The binder covers a largely hydrophobic surface on a bacterial DUF1569 domain-containing protein: a helical stretch bearing leucines, valines and a tryptophan, and the proline-rich loop that follows it.

Target sequence: MKSLHHPSDREAIMNRLGRLSPDSPRKWGRMTAAEMVCHLADSFRVAMGEIPCPDRSTLGRRTLVKWLVIYAPLPIPKGKVETAPEMKATSPHQFDRDLATLKEILQRFADKSLTSEWQAHPAFGKLSGKEWSILGYKHMDHHLQQFGV

Starting binder, a 68-residue minibinder: QLPFSADEALRIVLDEAEGISEESAERFLRIVRSSGSFASGKPFDDLSPEDRAEFTRLGTEFLRRLLA

Folding the sequences together gives this model.
Amino acid sequence: MKSLHHPSDREAIMNRLGRLSPDSPRKWGRMTAAEMVCHLADSFRVAMGEIPCPDRSTLGRRTLVKWLVIYAPLPIPKGKVETAPEMKATSPHQFDRDLATLKEILQRFADKSLTSEWQAHPAFGKLSGKEWSILGYKHMDHHLQQFGV
Amino acid sequence: QLPFSADEALRIVLDEAEGISEESAERFLRIVRSSGSFASGKPFDDLSPEDRAEFTRLGTEFLRRLLA
Repeated sequence: MKSLHHPSDREAIMNRLGRLSPDSPRKWGRMTAAEMVCHLADSFRVAMGEIPCPDRSTLGRRTLVKWLVIYAPLPIPKGKVETAPEMKATSPHQFDRDLATLKEILQRFADKSLTSEWQAHPAFGKLSGKEWSILGYKHMDHHLQQFGV
Repeated sequence: QLPFSADEALRIVLDEAEGISEESAERFLRIVRSSGSFASGKPFDDLSPEDRAEFTRLGTEFLRRLLA
């Protein structure tokens, strides 16, 4: 499985981010490229506990859905998936600066030990650092595909 | 092994994801049970192309309904 704590997987994500522009065409959903960059940054801030986020999980989300998203070879569904407000708390300012900030946050996420304390995911509840890193890769890949990169 | 039983998964799908038929849930869970029973961690790659496509279609639909 791919993971943001694996240097080669993270490098592939960084290269794809380098192809993103504010004009990148959206394939699905309602986010602009600028909003998506801020959303990805906030998702990592939640994982690291920098943005407090309540555990809103249900039994089904903690068990079946978590397993399907993280461990099964399934893509994240395109379209109508609820996003926690804490993961979309930051508004765009300037695209190049926001993208540089995302890259810095991603590196900080990857430098955080897998065995350290990680905040619970709002939908899936408690995640290990390994699970956060696998989910982080799939989440980045999903949104990069959303904008054709 | 899966971190939940097949009966538990079926109940979750039928209770939480309205509009999914019991037949579709059972077909999906049959494939999931096959995947979770393999010690090698290769159960998905051993499925037929038809079963892999059906797993992906149903799994994506279940994710959509359960995450909505």

All structures here are computed, and each statement about binding is a prediction drawn from a modelled interface, not a measurement. Each design mutates the current lead, the best binder so far.

## Design 1: G59E

G59E, in the binder's fourth helix, makes predicted affinity fall. The glycine only grazes target L74, and the variant cannot be placed reliably on the target. A larger, charged side chain may fit poorly beside that leucine. The starting binder remains the current lead.

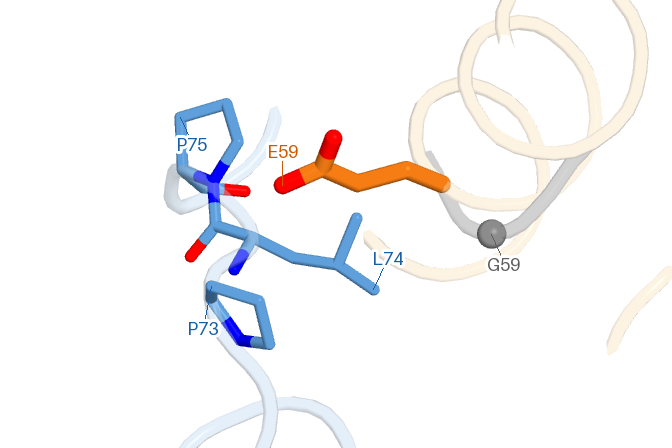
G59E laid onto the earlier pose near target P73, L74 and P75, with the old side chain gray, the new one orange and target residues blue. Throughout, dashed lines are the polar contacts of just the one model drawn; only those that persist from model to model count as bonds in the text.

## Design 2: V32L

With V32L in the second helix, predicted affinity rises. Both valine and leucine rest against target W67, but the longer leucine probably fits its broad ring better. Binder F55 also picks up target P73. The mutation is carried forward.

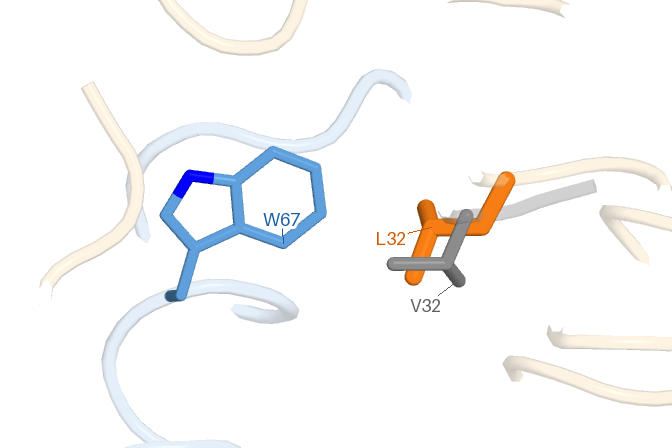
V32L beside target W67.

## Design 3: T56D and L63I

T56D and L63I both alter the fourth helix, and predicted affinity rises. Position 56 still touches target L74, and position 63 keeps target V65, L68, V69, L74 and P77.

Elsewhere the binder gains contacts with target L59, R61 and L64 while giving up others with P73 and F124. It may be settling differently, though neither mutation can be credited alone. Both enter the current lead.

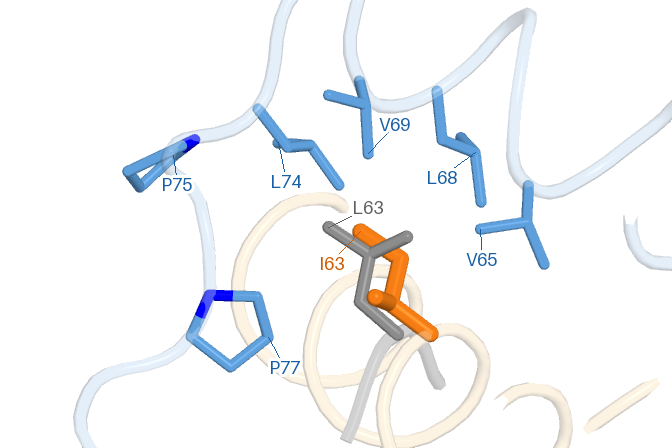
L63I among target V65, L68, V69, L74 and P77.

## Design 4: F4M, E16R and T60D

Combining F4M, E16R and T60D makes predicted affinity fall sharply. In the current lead, F4 in the opening loop lies against target T63, L64 and W67. Binder E16, in the first helix, hydrogen-bonds to target T58 and the G60 backbone, and binder T60, in the fourth, meets target P77.

No dependable pose emerges for the variant. Losing an aromatic ring, reversing a charge or placing a carboxylate against proline could each contribute. None is kept.

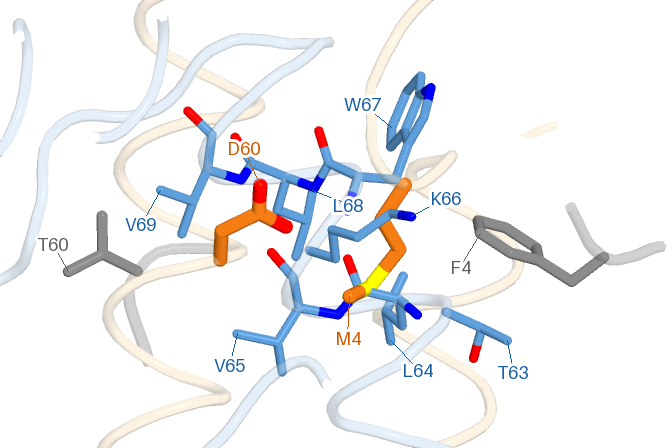
F4M and T60D laid onto the earlier pose, with target T63 through V69.

## Design 5: L29R

Predicted affinity rises with L29R in the second helix. Neither residue touches the target consistently, and the earlier gains at target L59, R61 and L64 disappear, so contacts do not explain the result. Arginine may simply suit a position away from the interface. It joins the current lead.

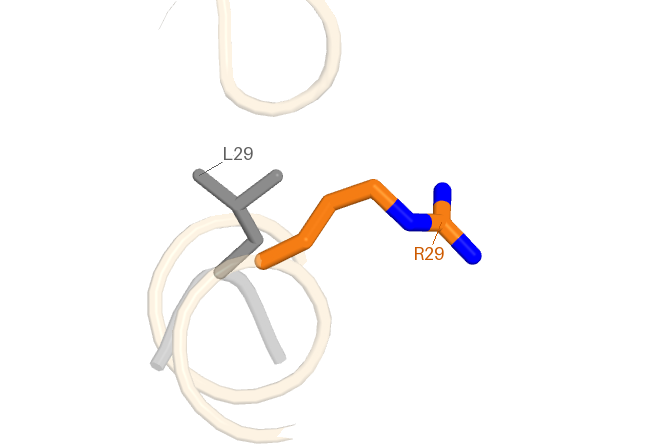
L29R, with no target residue near enough to draw.

## Design 6: A9Q

A9Q, in the first helix, brings a steep fall in predicted affinity. Alanine just brushes target L64, whereas glutamine presses against target T63 and L64, hydrogen-bonding to the former and to the latter's backbone.

Although other contacts appear too, binder F4 and I12 both lose target L64, and I12 also loses target G60. The larger side chain seems to displace its neighbours, at a cost that new hydrogen bonds do not repay. Alanine stays.

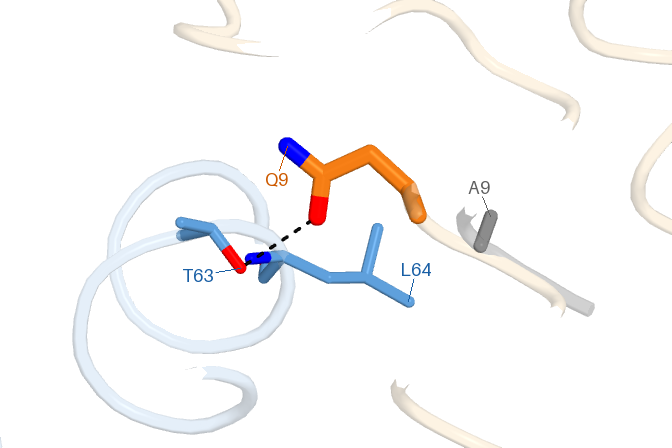
A9Q beside target T63 and L64.

## Design 7: L67E

After L67E, at the end of the fourth helix, predicted affinity falls a long way. Glutamate keeps leucine's contacts with target R61, V65 and V81 and adds a salt bridge to R61. Stripping water from a charge beside two valines probably costs more than that bridge returns. The current lead keeps leucine.

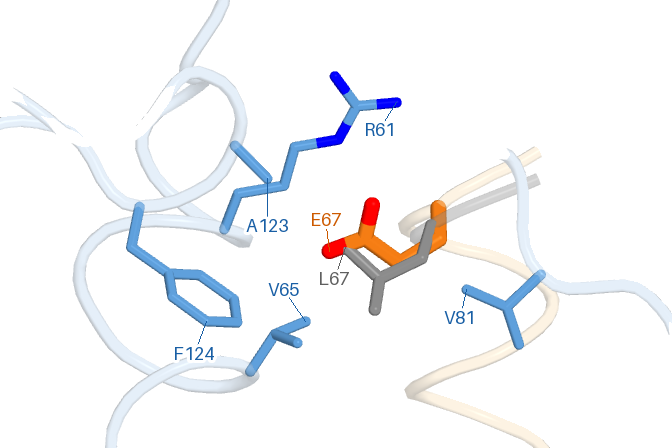
L67E with target R61, V65, V81, A123 and F124.

## Design 8: L2P, K42E and L66I

The loop mutations L2P and K42E accompany L66I in the fourth helix, and predicted affinity rises. Proline gives up leucine's contact with target W67, while position 42 has no lasting partner before or after. Binder I66 retains target V65 and a backbone hydrogen bond to target R61, but loses target G60.

Elsewhere, binder L32 meets target W67, binder F44 and R52 engage target A72, and binder I63 loses target V69. The gains may outweigh the losses, but the individual effects cannot be separated. All three mutations are carried forward.

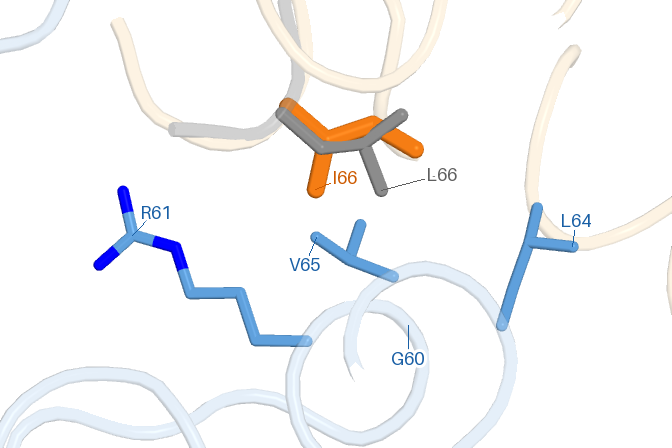
L66I near target G60, R61, L64 and V65.

## Design 9: A9L, I12N and L32G

Predicted affinity falls heavily when A9L and I12N in the first helix join L32G in the second. Beforehand, binder A9 skims target L64, binder I12 covers target G60 and L64, and binder L32 meets target W67.

The variant's placement is too uncertain to read contacts from. Crowding at position 9 and lost hydrophobic packing at the other two are all plausible causes. The current lead stands.

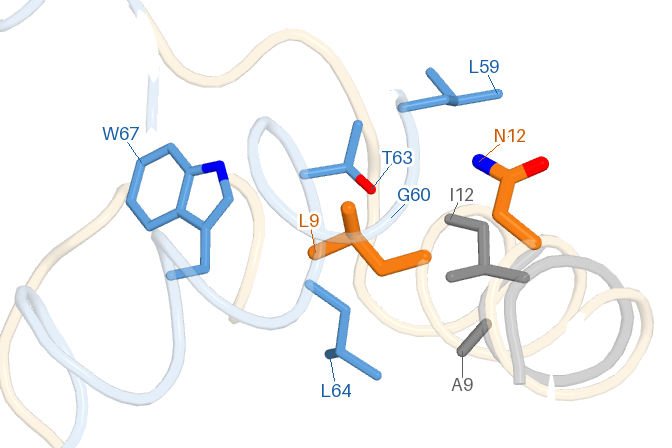
I12N and A9L laid onto the earlier pose near target L59, G60, T63, L64 and W67.

## Design 10: R52L and R64E

Pairing R52L with R64E in the fourth helix makes predicted affinity fall. Binder R52 hydrogen-bonds to the backbone of target A72 and P73, which a leucine side chain cannot do. Binder E64 keeps target P77 and adds target K80.

Some packing on target L64, W67 and A72 also goes. The missing hydrogen bonds are a likely cause, though this pair cannot establish that. Neither mutation is kept.

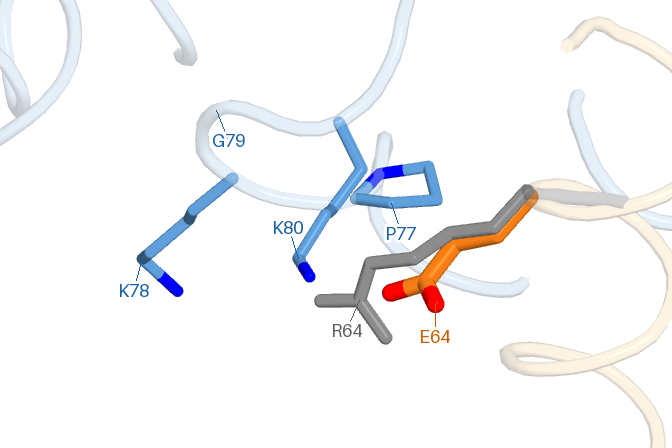
R64E beside target P77, K78, G79 and K80.

## Design 11: A9F

With A9F, predicted affinity falls sharply. The ring makes fuller contact with target L64 than alanine does, but binder F28 loses that leucine and binder I12 loses target G60. Since polar glutamine and nonpolar phenylalanine both fare badly, size is the likely problem. Alanine is retained.

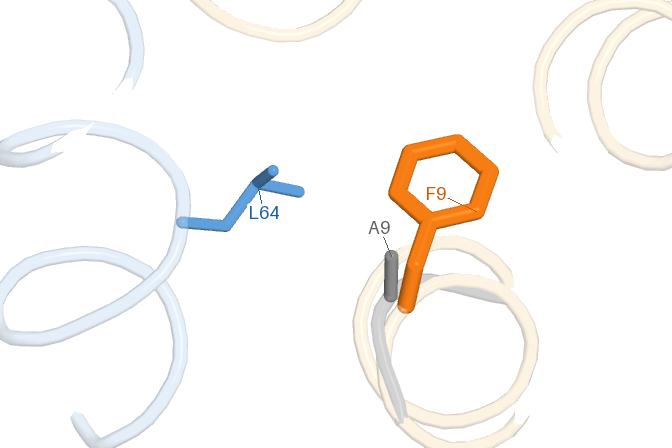
A9F against target L64.

## Design 12: F28H

F28H, in the second helix, leaves predicted affinity about the same. Phenylalanine leans on target L64, while histidine only just reaches target L68, and binder F55 loses target A72. These particular contacts appear to matter little. The current lead keeps F28.

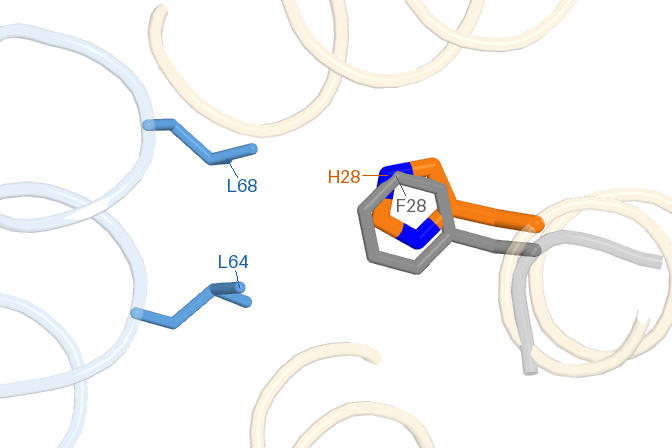
F28H near target L64 and L68.

## Design 13: R64Y

Predicted affinity holds roughly steady with R64Y. Tyrosine trades arginine's contact with target P77 for one with target K80, suggesting that this part of the target loop accepts quite different side chains. Arginine stays.

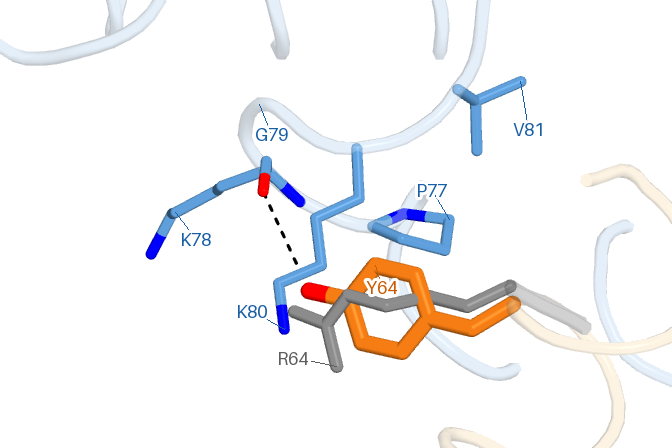
R64Y alongside target P77 through V81.

## Design 14: E16K

E16K produces a large fall in predicted affinity. Glutamate hydrogen-bonds to target T58 and the G60 backbone, whereas lysine finds no regular partner. The site probably calls for a hydrogen-bond acceptor, which would also fit the earlier combination containing E16R. The current lead is unchanged.

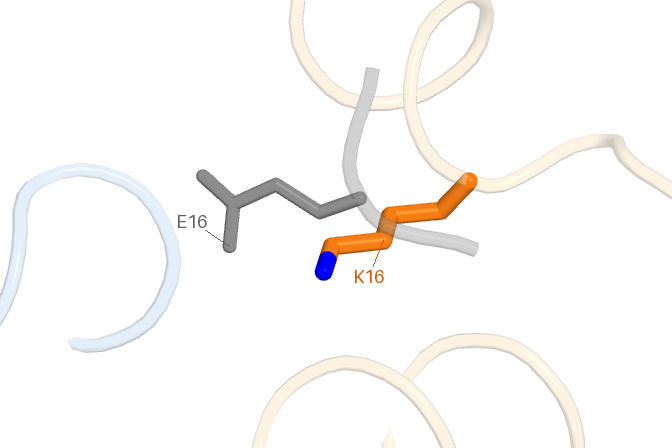
E16K, with the old binder laid onto the new pose and no target residue near enough to draw.

## Design 15: R52I, F55V and L67W

R52I, F55V and L67W change the fourth helix together, and predicted affinity falls steeply. Isoleucine loses arginine's hydrogen bonds to the target backbone. Binder F55 spans target W67, L68, A72 and L74, but valine merely grazes L74.

The new tryptophan keeps target V65 and V81 and extends to A123 and F124, while binder E16 loses its bond to target T58. Any benefit from that extra reach cannot be judged in this company. All three are dropped.

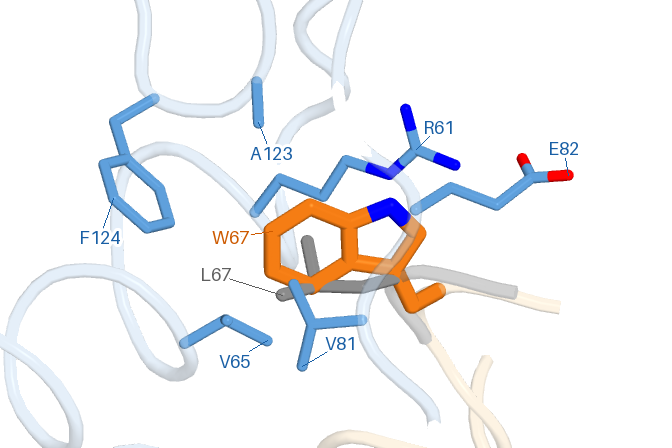
L67W among target R61, V65, V81, E82, A123 and F124.

## Design 16: R52L

On its own, R52L makes predicted affinity fall greatly. The hydrogen bonds to target A72 and P73 vanish, binder L32 and F55 lose target W67, and binder F28 loses target L64. Arginine may therefore hold the wider interface in position, and it is kept. The smaller fall in design 10 suggests that R64E partly compensates there, perhaps through attraction to target K80.

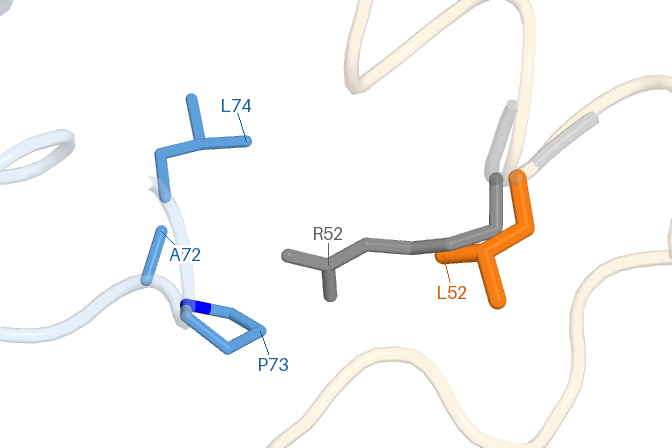
R52L near target A72, P73 and L74.

## What the predictions favor

The best binder overall is design 8, carrying L2P, L29R, V32L, K42E, T56D, L63I and L66I. Its predicted affinity is far above the starting binder's, and its interface is modelled with confidence.

Final sequence: QPPFSADEALRIVLDEAEGISEESAERFRRILRSSGSFASGEPFDDLSPEDRAEFDRLGTEFIRRILA

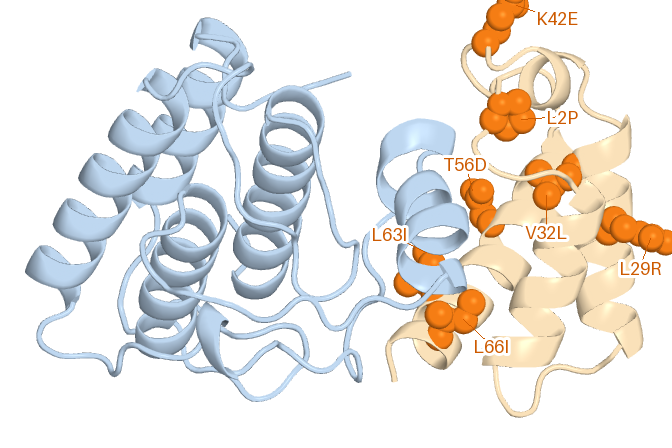
The final complex, with the target pale blue, the binder pale orange and side chains that differ from the start as orange spheres.

The predictions favor a hydrophobic centre. Binder P3, F4, L32, F38, F44 and F55 surround target W67, with leucine preferred to valine at 32. Binder I12 covers target G60 and L64, and binder I63, I66 and L67 gather around target V65. Several of these are mutated only in groups or not at all, so their separate contributions remain uncertain.

Two polar anchors flank that centre: an acceptor, glutamate, at binder position 16 for target T58 and G60, and a donor, arginine, at 52 for the backbone of target A72 and P73. Binder positions 28 and 64 tolerate some change, and 29 does better with arginine than leucine.

The predictions favor keeping binder A9 and G59 small, avoiding a negative charge at 67, and preserving both anchors. Extra contacts tend not to help when they displace existing packing or put a charge against a hydrophobic patch.